The target is the endoribonuclease HigB from Brevundimonas. The site is a stretch of helix and neighbouring loops that mixes polar, charged and hydrophobic side chains, and the binder is a 126-residue nanobody.

Target sequence: MEIKSFKSKGLKALYKAEKGETVKDVPADLTKKLQAQLTLLQSASNIHQIVSMGMWKVHELKPKSSGKWSMWVTGNYRLTFWLDPDTNAISDVDLEDYH

Starting nanobody: QVQLVESGGGLVQPGGSLRLSCAASGFSISSPRVSFLGWFRQAPGQGLEAVAAIFIRGDYIYYADSVKGRFTISRDNSKNTLYLQMNSLRAEDTAVYYCAALIGTSPDGYSSKRYWGQGTLVTVSS

The predicted pose of the binder on its target:
């Protein structure tokens, strides 16, 4: 799927970083997992393919049909994004801290 | 020109084994621009299913629950080839198997392109 925008400056930098390269504003111990998660978003044709893989508790947040999706990272961190159901485009990718 | 060509499909009895190959050309599978290499399958009347994948970016290997312990994804960079070793095959493994790659296309880091092979048929039947 196409990633159009990032809300997190840290995730935007990580998306452009080399494999395993740490960046400011992203916890270093999350680097590899977040890179795999961004690659999953890029590699999939649609969100149902991602959900069927059963990875990282990928789900749509409440209220239903909000268009906001979440996947578990580690601890209280979530990777969140908005999905356009008509284009399968992803926007405002963010790293949310639920401490 | 980027190409992926699958081979090694065929007819096999339940409990048998096959090794699928995906020969890459027009790029190196060891290139730092390659973030993903994977195997997908489509059974008649079914959607496309992810079977096994190497998330090169992030150092993660995925297997579908239906194939864990039976299938092994691997690659040989010197032969520029992705592999799927399929053991203990079952009738429900009958499908067309596709390999896929995700390759970065722009310096801004937002653009990548998915490439697909033509597929190879695996039939598991008595």
């Amino acid at each position: 799927m196409e990633i159009k925008s990032f809300k997190s400056k840290g995730l935007k930098a990580l998306y452009k970083a080399e494999k395993g390269e740490t960046v400011k504003d992203v916890p270093a111990d999350l680097t590899k997992k977040l890179q795999a998660q961004l690659t999953l978003l890029q590699s999939a044709s649609n969100i149902h393919q991602i959900v069927s893989m059963g990875m990282w508790k990928v789900h749509e947040l409440k209220p239903k049909s909000s268009g906001k999706w979440s996947m578990w990272v580690t601890g209280n961190y979530r990777l969140t994004f908005w999905l356009d159901p008509d284009t399968n485009a992803i926007s405002d990718v963010d790293l949310e801290d639920y401490h | 020109q980027v190409q992926l060509v699958e081979s090694g499909g065929g007819l096999v009895q339940p409990g048998g084994s096959l090794r699928l190959s995906c020969a890459a050309s027009g790029f190196s599978i060891s290139s730092p621009r390659v973030s993903f290499l994977g195997w997908f399958r489509q059974a008649p009347g079914q959607g496309l299913e992810a079977v096994a994948a190497i998330f090169i970016r992030g150092d993660y290997i995925y297997y579908a629950d239906s194939v864990k312990g039976r299938f092994t994804i691997s690659r040989d960079n010197s032969k520029n080839t992705l592999y799927l070793q399929m053991n203990s095959l079952r009738a429900e493994d009958t499908a067309v198997y596709y390999c896929a790659a995700l390759i970065g296309t722009s310096p801004d880091g937002y653009s990548s392109k998915r490439y697909w092979g033509q597929g190879t048929l695996v039939t598991v039947s008595s």

Numbering runs sequentially along each chain, without an antibody scheme. Every structure and every verdict on binding comes from a prediction, not a measurement. Each trial makes swaps in the parent sequence, the best nanobody so far, and only predicted improvements are carried forward.

## Trial 1: R57F

The binder's Arg57, in CDR2, hydrogen-bonds to the backbone of target Leu14, Tyr15 and Ala17 and rests against Gln35. Could you check whether R57F gives the target a stronger predicted partner?

Result: No, an equivalent one in the model. Phe57 trades those bonds for packing against target Lys19 and Gln35. Binder Tyr110 gains contact with target Glu2, while binder Asp59 loses its salt bridge to target Lys32, so gains and losses may cancel.

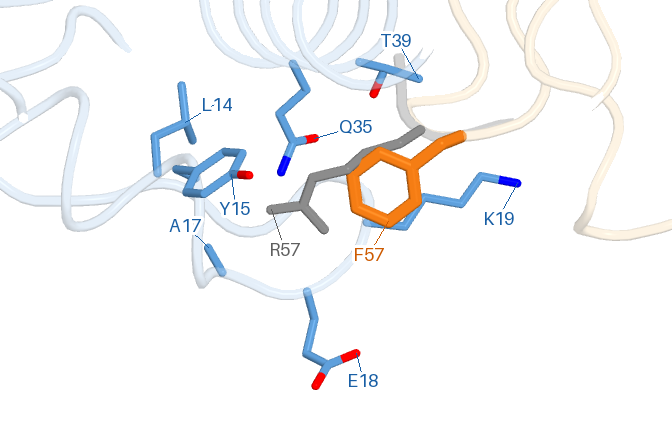
R57F near target Leu14, Tyr15, Ala17, Lys19 and Gln35, with the old side chain gray, the new one orange and target residues blue. Only one of the repeated predictions is pictured each time, with dashes for its possible hydrogen bonds; only those that persist from model to model count as bonds in the text.

## Trial 2: F55G and R57V

In CDR2, Phe55 lies against target Ala36, Thr39, Leu40 and Met55, while binder Arg57 bonds to the target backbone. What does F55G with R57V do to binding?

Result: It greatly weakens predicted binding. The nanobody cannot be placed reliably, so its new contacts are unknown. Losing a large hydrophobic ring is a plausible cause, although the swaps are not separated.

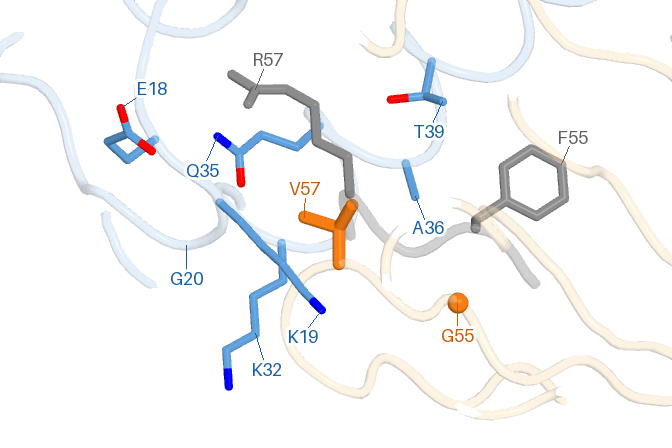
F55G and R57V with target Lys19, Gln35, Ala36 and Thr39.

## Trial 3: R114T

Arg114, in CDR3, hydrogen-bonds to target Ser45 and the backbone of Ser43. Is the R114T variant predicted to bind worse than the parent sequence?

Result: No, it is predicted to bind better, and the swap is kept. Thr114 hydrogen-bonds to target Gln49. Binder Phe36 gains packing against target Leu40 and Met53, and binder Tyr110 reaches target Met1. The shorter side chain may let the nanobody settle into a better fit.

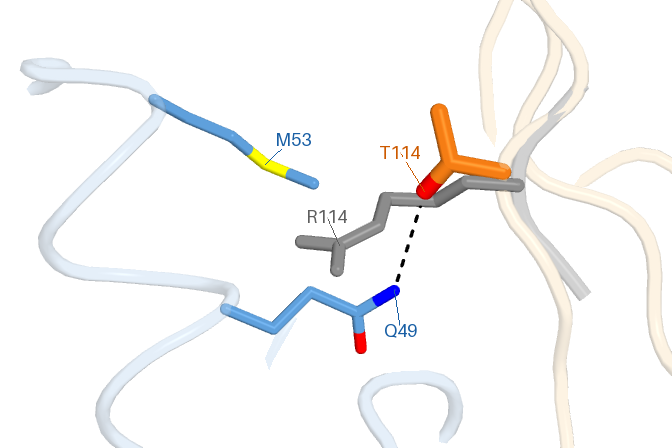
R114T near target Gln49 and Met53, with the old binder laid onto the new pose.

## Trial 4: S112N

In CDR3, Ser112 hydrogen-bonds to the backbone of target Ser43 and, through its own backbone, to target Ser45. Is S112N likely to gain or lose affinity?

Result: Likely neither; predicted affinity holds. Asn112 sits against target Ser43 without those bonds. The contacts do not explain why their loss costs so little.

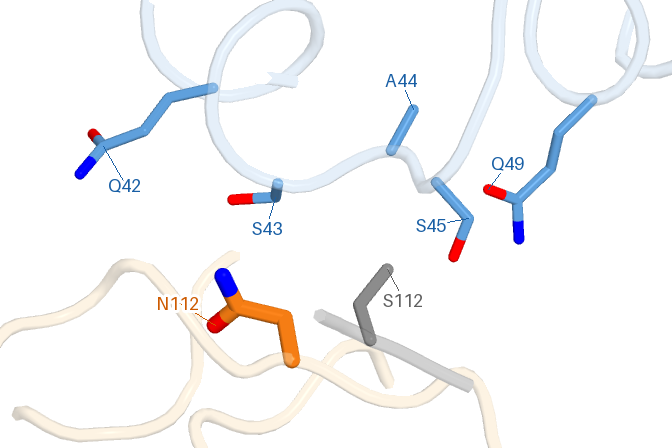
S112N beside target Gln42, Ser43, Ser45 and Gln49.

## Trial 5: L102V and G109I

Both positions are in CDR3. Leu102 grazes target Leu40, Ser43, Gln49 and Met53, and binder Gly109 skims target Gln42 and Ser43. Is L102V with G109I predicted to strengthen or weaken binding?

Result: Neither; predicted binding stays about the same. Val102 only brushes target Ser43, binder Ile109 finds no lasting contact, and binder Tyr110 loses its packing with target Met1 and Glu2. The replaced residues probably contribute little directly.

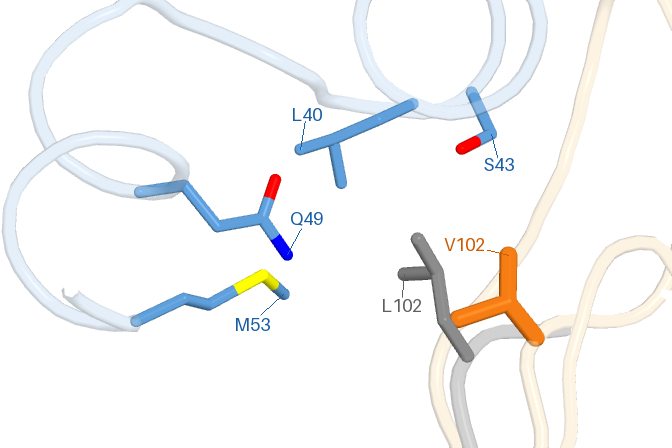
L102V facing target Leu40, Ser43, Gln49 and Met53.

## Trial 6: S35V

The binder's Ser35, in CDR1, hydrogen-bonds to target Ser43. Does S35V give the target a stronger partner than the parent sequence?

Result: Yes, a stronger predicted partner, and the swap is kept. Val35 packs against target Ser43. New backbone-to-backbone hydrogen bonds join binder Tyr110 to target Met1 and binder Ser112 to target Ser43, though binder Phe36 leaves target Leu40. A small branched hydrophobe here may help seat CDR3.

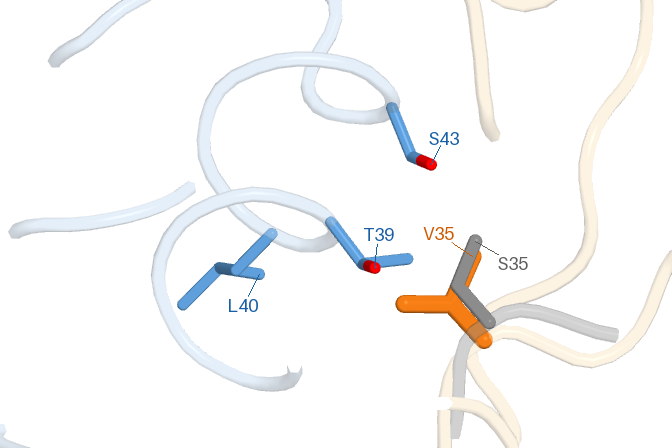
S35V near target Thr39, Leu40 and Ser43.

## Trial 7: Y110R

Tyr110, in CDR3, shares a backbone hydrogen bond with target Met1 and lies against Met1, Glu2 and Gln42. What does Y110R do to binding?

Result: Nothing notable; predicted binding holds steady. Arg110 keeps the backbone bond and the packing with target Met1 and Glu2, adds a salt bridge to Glu2 and loses Gln42. The charge pair may only repay the lost contact and the cost of shedding water.

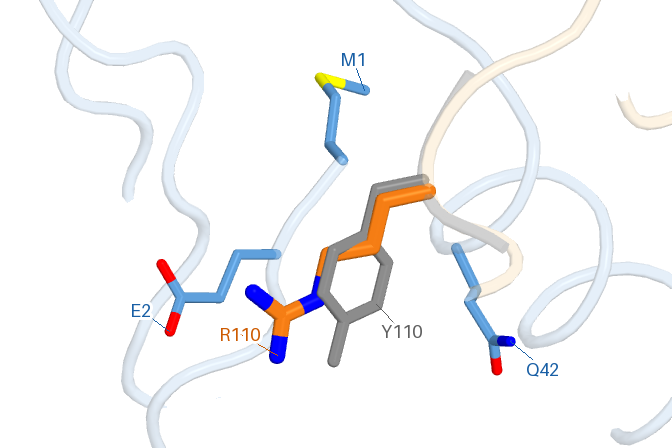
Y110R beside target Met1, Glu2 and Gln42.

## Trial 8: Y60L

Tyr60, in CDR2, nestles among target Lys32, Lys33, Ala36 and Trp56. Is the Y60L variant worse at binding than the parent sequence?

Result: Yes, it is predicted to be worse. Leu60 touches the same four residues, but binder Phe36, Leu102 and Tyr110 lose, respectively, packing with target Met55, packing with Met53 and the backbone bond to Met1. Tyrosine's particular size and shape may keep the wider interface aligned.

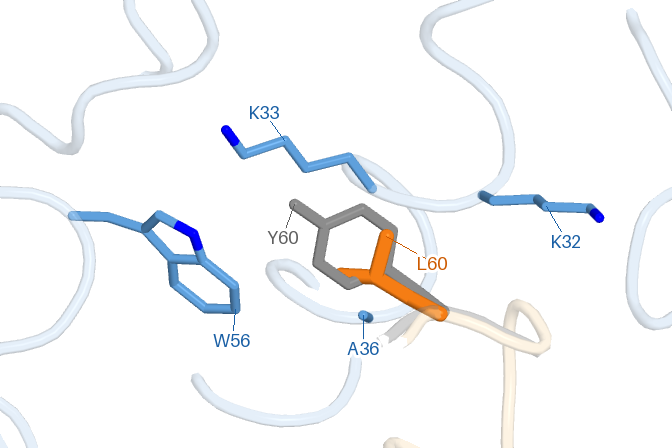
Y60L among target Lys32, Lys33, Ala36 and Trp56.

## Trial 9: G58S and G104I

Gly58, in CDR2, lightly touches target Lys19, Lys32 and Gln35, while Gly104, in CDR3, has no lasting contact. Is G58S with G104I likely to gain or lose affinity?

Result: It is predicted to gain affinity, and both swaps are kept. Ser58 hydrogen-bonds to the backbone of target Lys32 and packs against Lys32 and Gln35. Binder Ile104 takes over from Val35 in packing against target Ser43. Binder Asp59 gains a salt bridge to target Lys19, and the backbone of binder Ser112 bonds to target Gln49. Both new side chains may fill gaps, but neither can be credited alone.

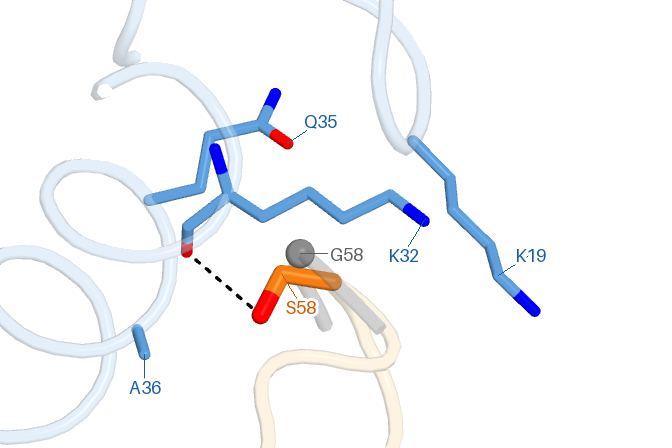
G58S beside target Lys19, Lys32, Gln35 and Ala36.

## Trial 10: Y110R and K113E

In CDR3, Tyr110 contacts target Met1, Glu2 and Gln42, while binder Lys113 just reaches target Gln49. Is Y110R with K113E predicted to strengthen or weaken binding?

Result: Neither; predicted binding is about the same. Arg110 again forms a salt bridge to target Glu2, and binder Glu113 only grazes target Gln49. Position 113 is probably too peripheral for charge reversal to matter much.

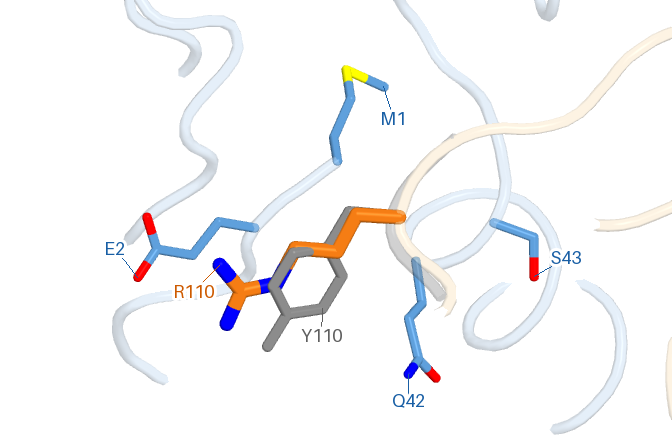
Y110R near target Met1, Glu2, Gln42 and Ser43.

## Trial 11: R57V and D59G

In CDR2, Arg57 now only skims target Ala17, Lys19 and Thr39, while binder Asp59 forms a salt bridge with target Lys19. Does R57V with D59G give the target a stronger partner?

Result: No, the prediction is an equivalent one. Both new residues brush target Lys19, and the salt bridge is gone. Tolerance of Val57 points to F55G as the likelier problem in trial 2, although the parent sequence differs.

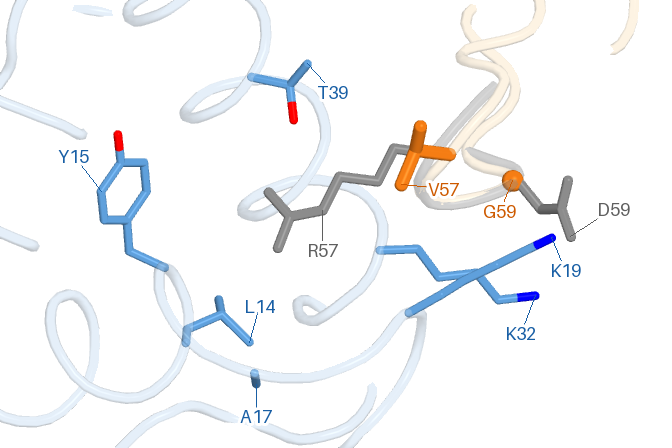
R57V and D59G near target Ala17, Lys19, Lys32 and Thr39.

## Trial 12: V35I and Y60W

Val35, in CDR1, lightly touches target Thr39 and Ser43. Tyr60, in CDR2, sits against target Lys32, Lys33, Ala36 and Trp56. What does V35I with Y60W do to binding?

Result: It weakens predicted binding. Ile35 packs against target Ser43, and binder Trp60 keeps the same four neighbours, so the contacts do not explain the drop. Extra bulk at either position may spoil the fit.

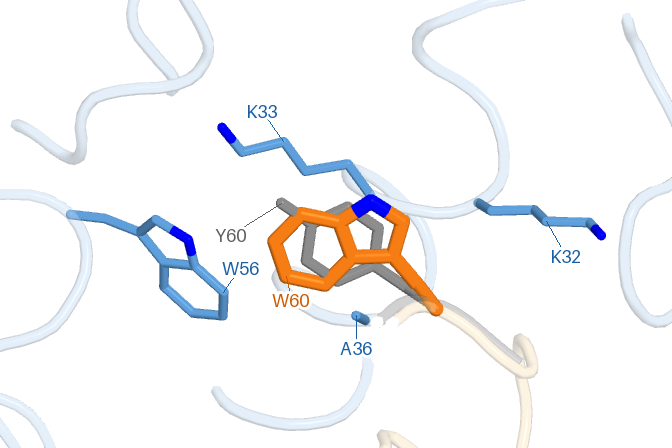
Y60W among target Lys32, Lys33, Ala36 and Trp56.

## Trial 13: R57K

Binder Arg57 makes glancing contact with target Ala17, Lys19 and Thr39. Is the R57K variant worse at binding than the parent sequence?

Result: No, they are predicted to be comparable. Lys57 keeps the positive charge and stays loosely against target Lys19 and Thr39. As with phenylalanine and valine, this suggests an undemanding position.

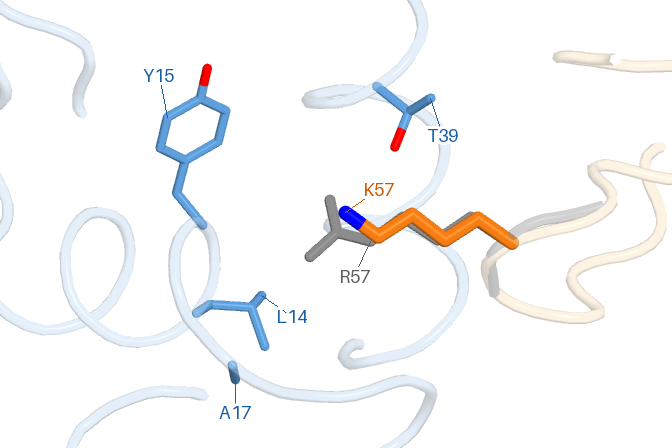
R57K near target Leu14, Tyr15, Ala17 and Thr39.

## Trial 14: I104L and S112L

In CDR3, Ile104 rests on target Ser43, and binder Ser112 uses its backbone and hydroxyl in a hydrogen-bond network with target Ser43, Ser45 and Gln49. Is I104L with S112L likely to gain or lose affinity?

Result: It is predicted to lose a great deal. Leu112 touches target Ser43 but makes none of those bonds, binder Leu104 hardly reaches it, and binder Tyr110 loses its hold on target Met1 and Glu2. A bulky hydrophobe in this polar spot may displace CDR3, though I104L could share the blame.

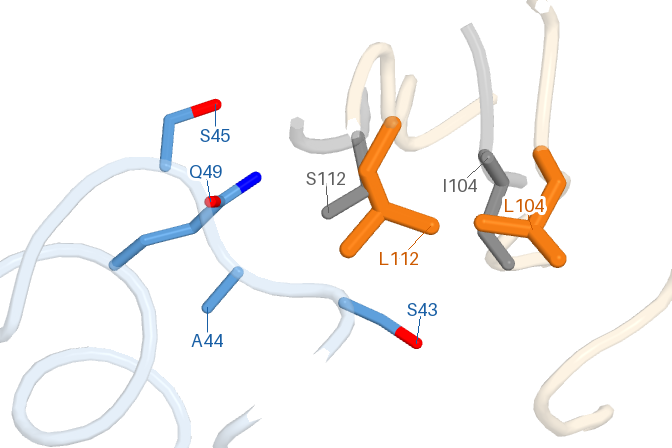
I104L and S112L beside target Ser43, Ala44, Ser45 and Gln49.

## Trial 15: K113V

Lys113, in CDR3, only grazes target Gln49. Is K113V predicted to strengthen or weaken binding?

Result: Neither; predicted binding stays level. Val113 makes the same faint contact. With positive, negative and nonpolar residues all tolerated, this side chain appears to contribute little.

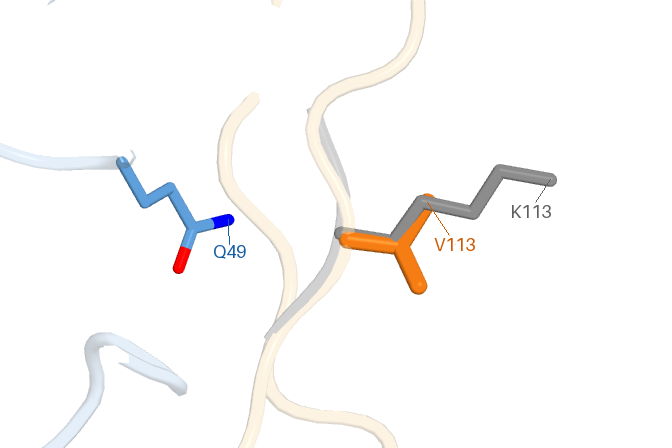
K113V near target Gln49.

## Trial 16: D59E

Asp59, in CDR2, lies against target Lys19 and pairs with its charge. Would D59E give the target a stronger partner?

Result: No, an equivalent one by prediction. Glu59 keeps both the packing and the salt bridge, probably because the flexible lysine accommodates the longer acid.

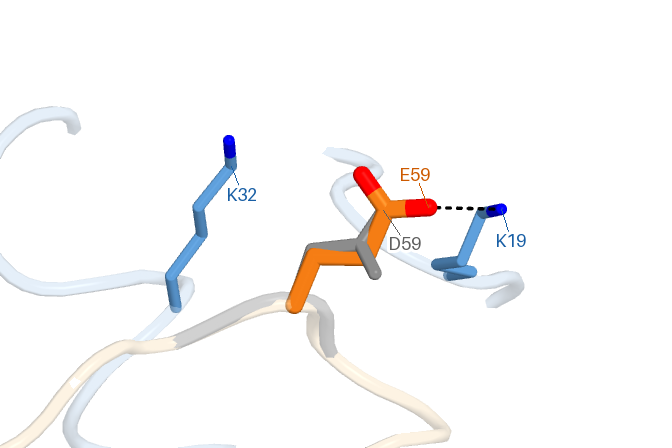
D59E beside target Lys19 and Lys32.

## Trial 17: D59G

D59G removes the binder side chain that forms that salt bridge with target Lys19. What does it do to binding?

Result: Nothing notable; computed binding holds steady. Gly59 merely brushes target Lys19 and Lys32. As in trial 11, the bridge seems dispensable, perhaps because water satisfies these charges about as well.

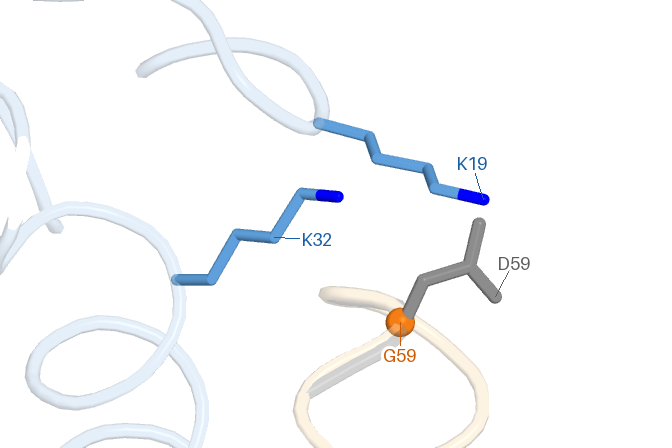
D59G beside target Lys19 and Lys32.

## Trial 18: Y60I

Binder Tyr60 is surrounded by target Lys32, Lys33, Ala36 and Trp56. Is the Y60I variant worse at binding than the parent sequence?

Result: Yes, worse in the model. Ile60 retains only target Lys33 and Ala36, and binder Ser58 loses its packing with target Gln35. The short branched side chain probably cannot span the surface that tyrosine covers.

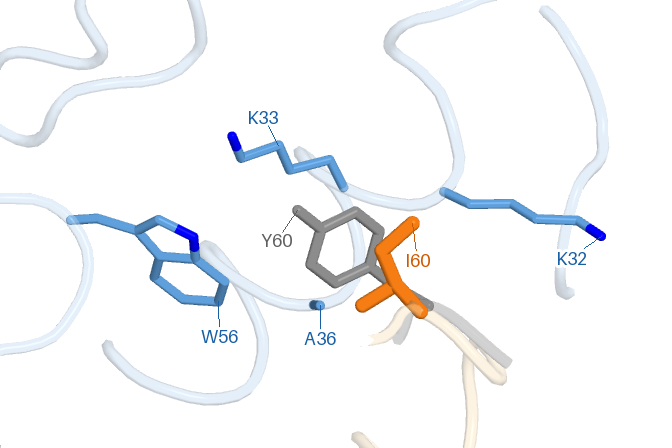
Y60I among target Lys32, Lys33, Ala36 and Trp56.

## What this target wants

The best design carries S35V, G58S, G104I and R114T. It is predicted to bind far better than the start, with a confidently modelled interface.

Final nanobody: QVQLVESGGGLVQPGGSLRLSCAASGFSISSPRVVFLGWFRQAPGQGLEAVAAIFIRSDYIYYADSVKGRFTISRDNSKNTLYLQMNSLRAEDTAVYYCAALIITSPDGYSSKTYWGQGTLVTVSS

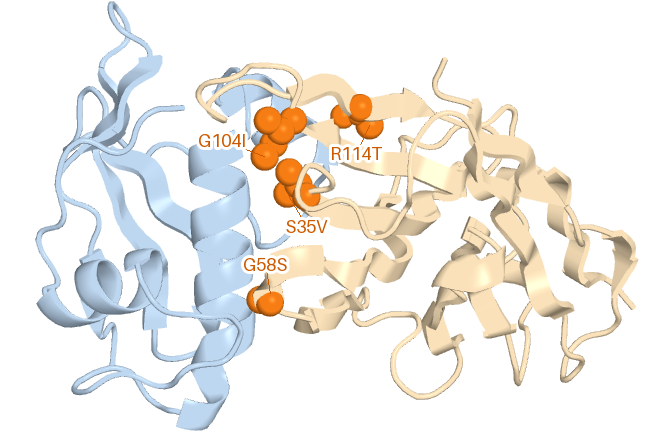
The whole final complex, with the target pale blue, the binder pale orange and side chains that differ from the start as orange spheres.

The predictions favor an aromatic core, with binder Phe36, Phe40, Phe55, Tyr60 and Tyr62 covering target Ala36, Met53, Met55 and Trp56. The evidence is clearest at position 60, where tyrosine outranks leucine and isoleucine; positions 36, 40 and 62 are supported by contacts alone.

Around that core, they favor small polar binder residues that form hydrogen bonds: Ser58 to target Lys32, Ser112 to target Ser43, Ser45 and Gln49, and Thr114 to target Gln49. Asparagine is also tolerated at 112 in an earlier parent sequence. The binder's branched hydrophobes Val35 and Ile104 suit the area near target Ser43, although Ile104 shares its credit with Ser58. Binder position 110 holds target Met1 through the backbone with either tyrosine or arginine.

Binder positions 57, 59 and 113 accept varied side chains, and the salt bridges tested bring no clear predicted benefit. The predictions argue against aliphatic replacements for Tyr60 and against three paired changes: shrinking 55 and 57, enlarging 35 and 60, and placing leucine at both 104 and 112.